# Editing a minibinder against 5-hydroxyisourate hydrolase

The target is 5-hydroxyisourate hydrolase from Bdellovibrionota, an enzyme of uric acid breakdown.

Target sequence: MISTHILDTSCGQPAANVSVHLEKRVDGDWKTLAKELTNTDGRIAFDCPYEAGAYRLLFAVEDYFKTKKVESFFLITPVVFNITDTKRKYHVPLLVNPYGYSTYRGS

The site consists mostly of strands and loops. Target strand residues H5, L7 and L95, with P93, offer a largely nonpolar patch, while loops contribute T9 to C11, V70, E71, Y99 and the tail from Y104 to S107.

The binder has 86 residues and meets this surface with helices 1 and 3.

Starting sequence: SEEELRNFYVMAQDFINDIREQAKEDTDEDESSERIGRRLRRRARRHYDRYRRRYPDDEVDFDEVWEKAEPYFVDFFRDMRYLAHQ

Computed backbone of the complex, before any changes:
Amino acid sequence: MISTHILDTSCGQPAANVSVHLEKRVDGDWKTLAKELTNTDGRIAFDCPYEAGAYRLLFAVEDYFKTKKVESFFLITPVVFNITDTKRKYHVPLLVNPYGYSTYRGS
Amino acid sequence: SEEELRNFYVMAQDFINDIREQAKEDTDEDESSERIGRRLRRRARRHYDRYRRRYPDDEVDFDEVWEKAEPYFVDFFRDMRYLAHQ
Repeated sequence: MISTHILDTSCGQPAANVSVHLEKRVDGDWKTLAKELTNTDGRIAFDCPYEAGAYRLLFAVEDYFKTKKVESFFLITPVVFNITDTKRKYHVPLLVNPYGYSTYRGS
Repeated sequence: SEEELRNFYVMAQDFINDIREQAKEDTDEDESSERIGRRLRRRARRHYDRYRRRYPDDEVDFDEVWEKAEPYFVDFFRDMRYLAHQ
């Protein structure tokens, strides 16, 4: 299972209703596995089976900040990662502000 | 305003850096989420109080903001501690 949790550091709140696409690289192309919105706690858990390979999360941060009427710099923030152990969970949180973001692999 | 948002996330980033460093040195792996949350709240309050002295017109309700942010930061602290001790 792949999951994320988004915190908006410009206001200290979980980022709700952020569109996030989960994609897998297949034969040189990216294929969409899921599209979800973060809940009121800023969380998504993607409940889909997955194989080893290259994956990415695309966070639609521009649309999020637009709904807050806040000017921002990034349009979409991609996070690309590799899955080799298909029997574990992967948590990929996002800290975001209008002009920066960071991520890490959680436990 | 744009300036107020910038000043706020600069303070938030300072807090995040502070607790990341605290997690690297922390060895109490059995501490409950509630105790971690209380420690992090005290540190966040100190950063917020310093921010409020510099920007006294900001009307952010710290208690309301922290209540919603606490679960994220408790998880963040545990993750940073775990990664530091691998």

All structures and binding effects described here are computed predictions, not measurements. Each step edits the current lead, initially the starting design, and only improvements are carried forward.

## Step 1: A12L and Q22R

Together, A12L and Q22R give a poorer predicted binder. In helix 1, binder A12 rests against target T9, while binder Q22 has no steady partner. The variant cannot be placed reliably. Leucine may crowd the loop, but the two effects are not separated.

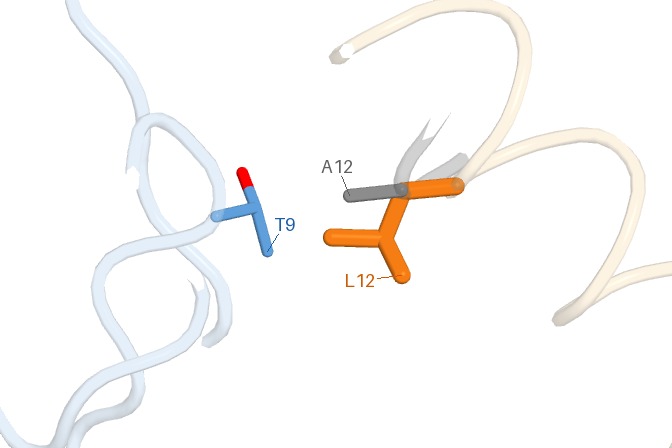
A12L beside target T9, with the old side chain gray, the new one orange and the target blue. Dashes in these pictures mark polar contacts in a single prediction; the text follows the consensus of the predictions, so the two can differ.

## Step 2: V65K

V65K also makes a poorer predicted binder. The helix 3 valine lies against target G12, and with lysine the binding mode becomes uncertain. A long, charged side chain may be awkward so near the target backbone.

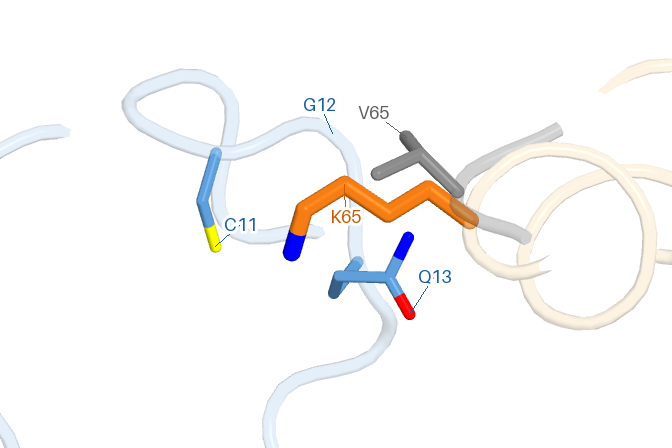
V65K with target C11, G12 and Q13.

## Step 3: E2Y, V65Y and F76L

With E2Y, V65Y and F76L, the design is a poorer predicted binder. In the current lead, E2 hydrogen-bonds to target Y99, V65 meets target G12, and F76 leans on target Y104. No dependable complex emerges, so the loss cannot be traced to one edit.

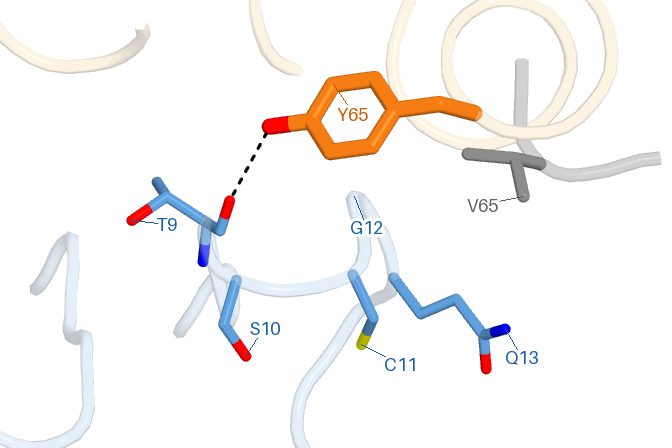
V65Y with target T9 through Q13.

## Step 4: K68Y

The K68Y variant is a poorer predicted binder. This binder lysine, in helix 3, lies along target Q13 and P14. A rigid ring may fit less easily than a flexible chain, although the new arrangement is too uncertain to tell.

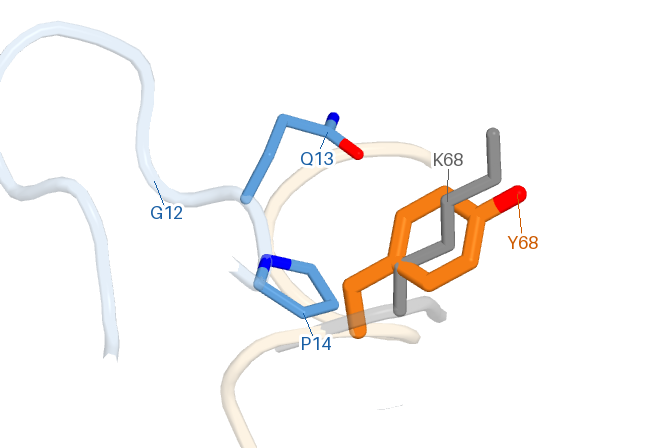
Binder K68Y with target G12, Q13 and P14.

## Step 5: E67R and Y72A

Pairing E67R with Y72A yields a poorer predicted binder. Binder E67 makes no lasting contact, whereas Y72, also in helix 3, covers target H5, L7, P93 and L95. The variant has no clear placement. Losing the ring is the likelier cause, though it is not tested alone.

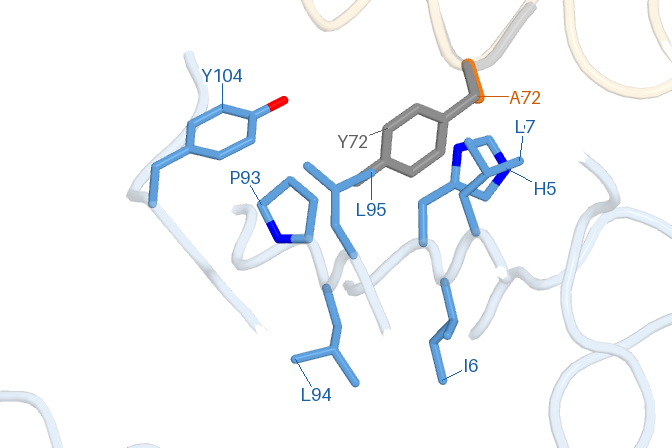
Y72A, overlaid on the earlier design's pose, with target H5, L7, P93 and L95.

## Step 6: Y72L

Y72L produces a poorer predicted binder. Leucine is hydrophobic, yet the complex is no longer well defined. This suggests that the patch around target L7 and L95 needs the breadth of an aromatic ring.

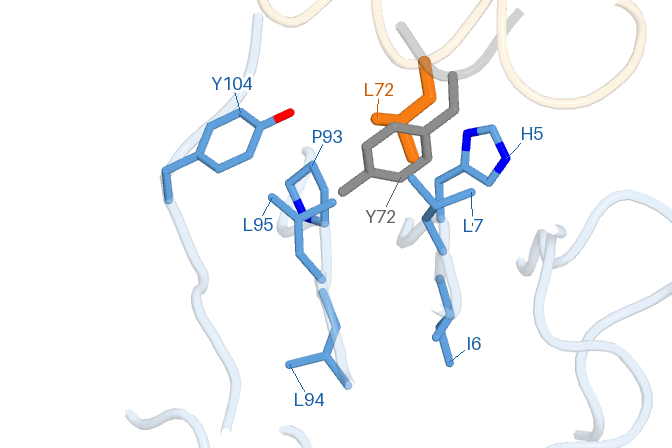
Y72L with target H5, L7, P93 and L95.

## Step 7: E2G, F8V and A69G

Combining E2G, F8V and A69G leaves a poorer predicted binder. Binder F8 spans target S10, C11 and G12, binder E2 bonds to target Y99, and binder A69 only grazes target L7 and G12. The new contacts are unresolved. Valine offers less surface and glycines tend to loosen helices, so either could contribute.

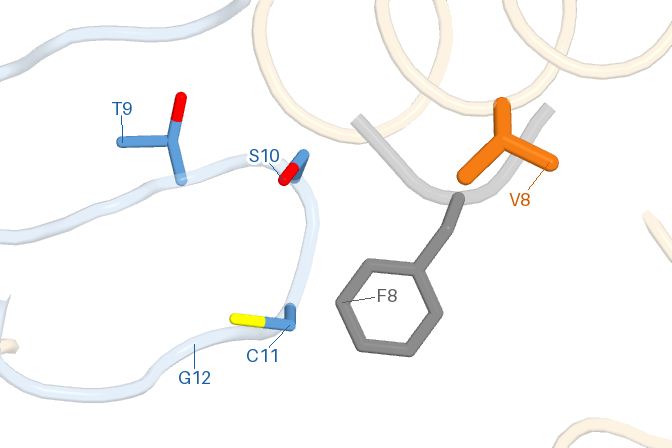
F8V with target T9 through G12.

## Step 8: Y9W

Y9W results in a poorer predicted binder. The helix 1 tyrosine sits between target T9 and S10 and the stretch from N97 to Y99. With tryptophan the binder finds no convincing position, perhaps because the larger ring does not fit.

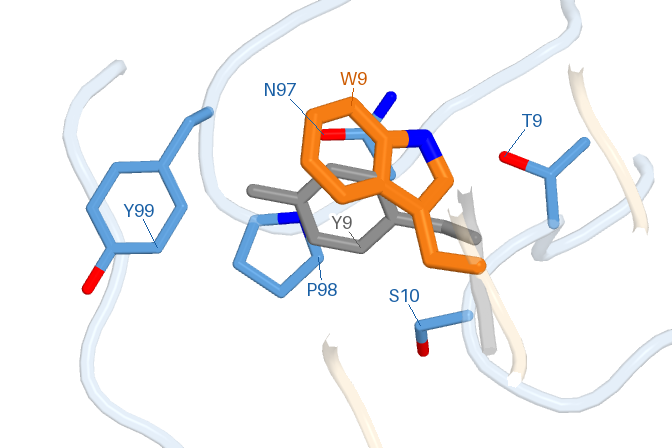
Y9W with target T9, S10 and N97 through Y99.

## Step 9: Y72F

Y72F gives a better predicted binder and becomes the current lead. Phenylalanine covers the same target residues as tyrosine: H5, L7, P93 and L95. Only the hydroxyl is removed, so the gain plausibly comes from not burying a polar group on this patch. Elsewhere, binder D79 loses its hydrogen bond to target Y104.

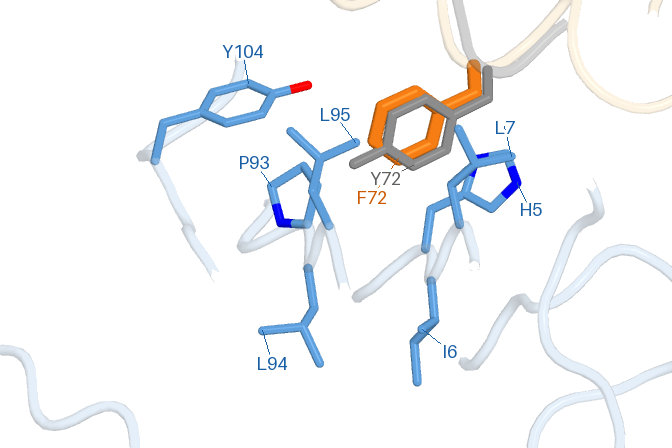
Y72F with target H5, L7, P93 and L95.

## Step 10: F72D

With F72D, the design is a far poorer predicted binder. The ring on target L7 and L95 gives way to a short carboxylate, and no reliable complex remains. Lost packing and the cost of burying a charge probably both matter.

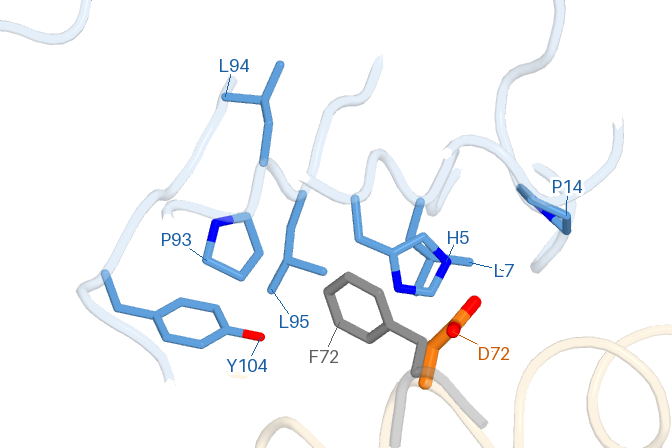
F72D with target H5, L7, P14, P93 and L95.

## Step 11: F72Q, D75E and F76M

A much poorer predicted binder comes from F72Q, D75E and F76M. Helix 3 loses both the ring on the strand patch and the ring against target Y104, while binder D75 was only brushing target R43. The variant's placement is uncertain. Losing F72 would fit the earlier results, but the edits are not separated.

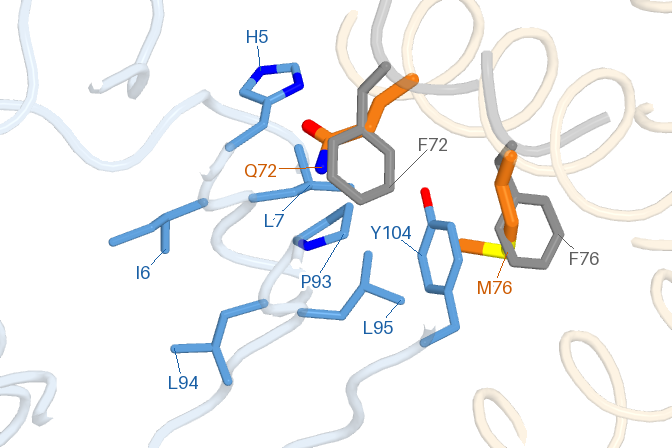
F72Q and F76M with target H5, L7, P93, L95 and Y104.

## Step 12: Y9Q

Y9Q makes a better predicted binder and is kept. In the current lead, the tyrosine touches target T9 and N97; glutamine retains both and adds S10. Taken with the tryptophan result, this suggests that a slim, polar side chain suits these polar neighbors.

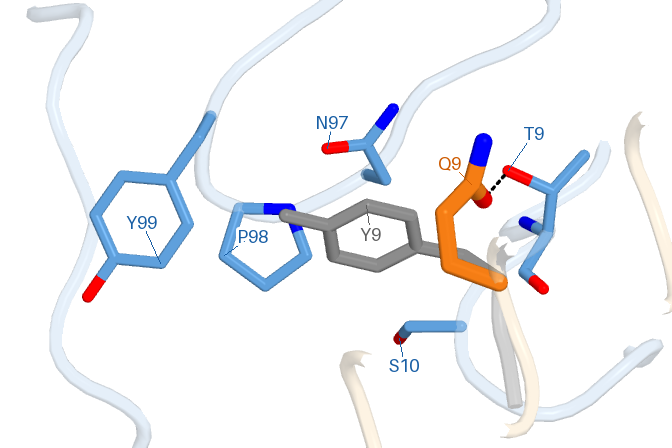
Y9Q with target T9, S10 and N97 through Y99.

## Step 13: F72P

The F72P variant is a far poorer predicted binder. Proline cannot replace the ring's reach across target H5, L7, P93 and L95, and it may also distort helix 3. The modelled complex is too uncertain to distinguish these effects.

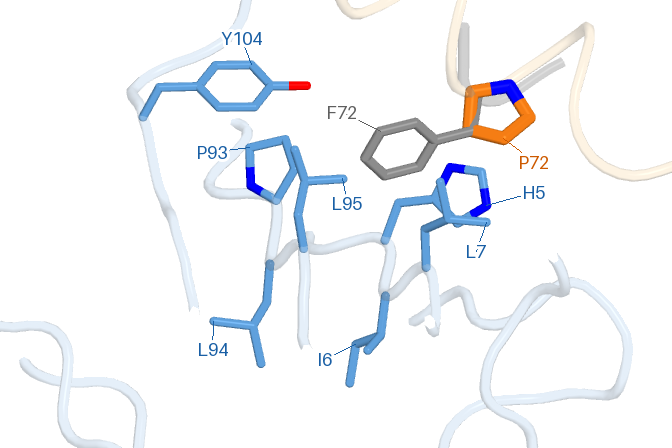
F72P with target H5, L7, P93 and L95.

## Step 14: E2K, L5R and F73W

E2K, L5R and F73W together give a better predicted binder, and all three are carried forward. Binder E2 sat near the like-charged target E71. Lysine forms a salt bridge there instead, giving up the hydrogen bond to target Y99.

Binder R5 keeps leucine's packing against target S10 and V70 and adds a salt bridge to target D8 and a hydrogen bond to S10, although it approaches the target's positive K68. Binder W73 stays on target L7, and binder Q9 gains a hydrogen bond to the backbone of target S10. Better charge matching is a reasonable explanation, but no edit can be credited alone.

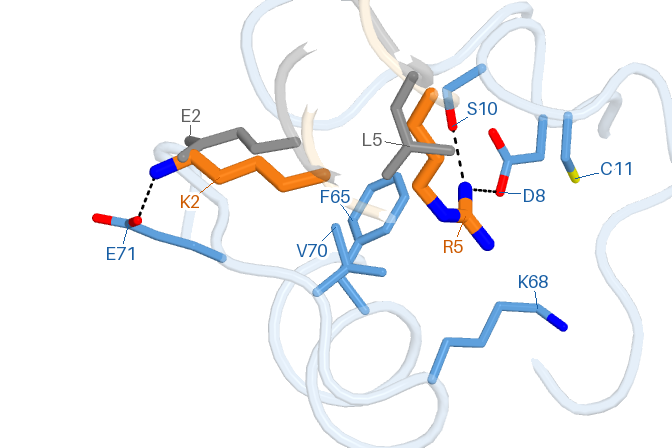
L5R and E2K with target D8, S10, K68, V70 and E71.

## Step 15: K2E, F8L and M80E

The design becomes a much poorer predicted binder with K2E, F8L and M80E. Binder position 2 again faces target E71 with a like charge. Leucine reaches only target S10, where the ring also covered C11 and G12, and glutamate abandons methionine's contact with target Y104.

Binder R5 also loses its bonds to target D8 and S10, and binder Q9 its hydrogen bond to target T9. A new contact between binder V65 and target Q13 apparently does little to offset these combined losses.

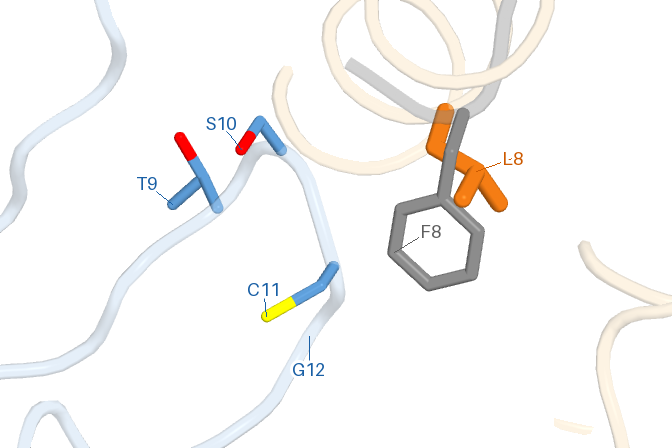
F8L with target T9 through G12.

## Step 16: A12Q

A12Q yields a poorer predicted binder. Glutamine still touches target T9, and binder I16 gains contact with target L95. However, binder R5 loses its bonds to target D8 and S10, as does binder Q9 to target T9. The larger side chain may nudge helix 1 out of position, which would also fit the step containing A12L.

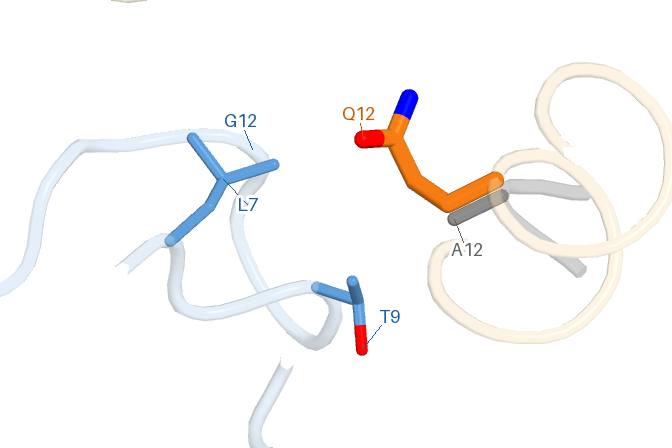
A12Q with target L7, T9 and G12.

## Step 17: V65T and Y82R

V65T with Y82R is a better predicted binder and takes over as the current lead. Threonine, close to valine in size, keeps the contact with target G12. Binder Y82 had no stable partner, whereas arginine hydrogen-bonds to target S107 and the backbone of target R105. This new hold on the tail may explain the gain, but neither edit is tested alone.

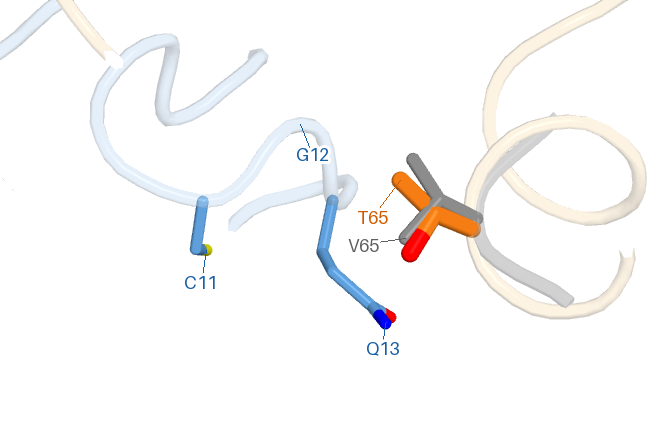
V65T with target C11, G12 and Q13.

## Step 18: F72Y

Restoring tyrosine with F72Y gives a far poorer predicted binder. The ring keeps its partners and even adds contact with target I6 and a hydrogen bond to the backbone of target L94. Meanwhile, binder R5 loses packing against target S10, and binder W73 against target L95. Accommodating the hydroxyl seems to cost more than its hydrogen bond returns, consistent with step 9.

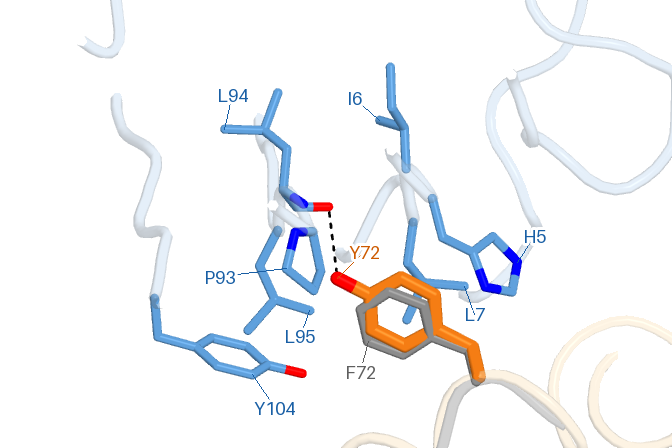
F72Y with target H5 through L7 and P93 through L95.

## Step 19: D75E

D75E leaves an essentially equivalent predicted binder and is not kept. Aspartate scarcely reaches target R43, while the longer glutamate forms a salt bridge with it and a hydrogen bond to target H5. These added contacts do not explain the lack of improvement.

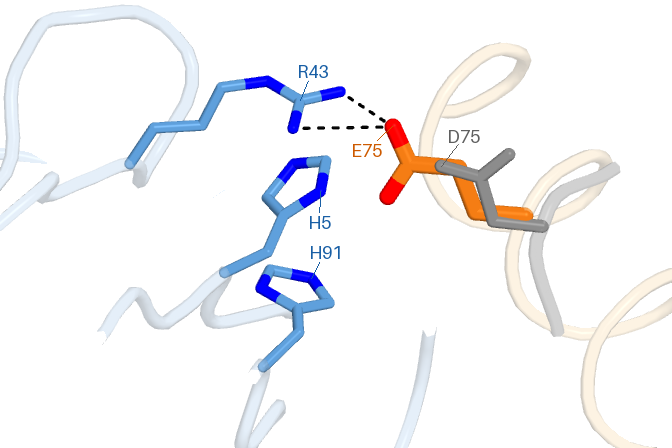
D75E with target H5, R43 and H91.

## The final design: E2K, L5R, Y9Q, V65T, Y72F, F73W and Y82R

The best design is the one from step 17. It is a far better predicted binder than the start, and its interface is modelled with confidence.

Final sequence: SKEERRNFQVMAQDFINDIREQAKEDTDEDESSERIGRRLRRRARRHYDRYRRRYPDDEVDFDETWEKAEPFWVDFFRDMRRLAHQ

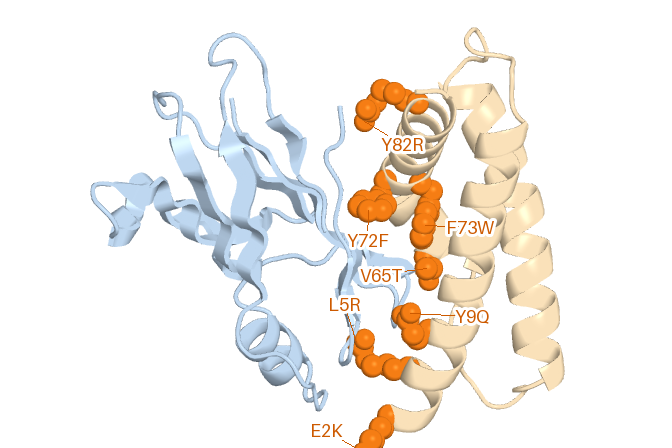
The final complex, with the target pale blue, the binder pale orange and side chains that differ from the start as orange spheres.

## What this target wants from a binder

The predictions most clearly favor phenylalanine at binder position 72, over target H5, L7, P93 and L95. Binder W73, F76 and M80 continue the nonpolar face toward target Y104. Binder D79 and R82 hydrogen-bond to the target's tail, although R82 was favored only together with T65.

On helix 1, the predictions favor glutamine at 9, a small residue at 12 and probably a ring at 8, all along the target's T9 to G12 stretch. Positive side chains at binder positions 2 and 5 complement target E71 and D8, though their benefit was seen only as a group with W73.

The predictions argue against tyrosine or nonaromatic residues at binder position 72, tryptophan at 9, added bulk at 12, long side chains at 65 and tyrosine at 68. An extra hydrogen bond or salt bridge does not by itself ensure a better predicted binder.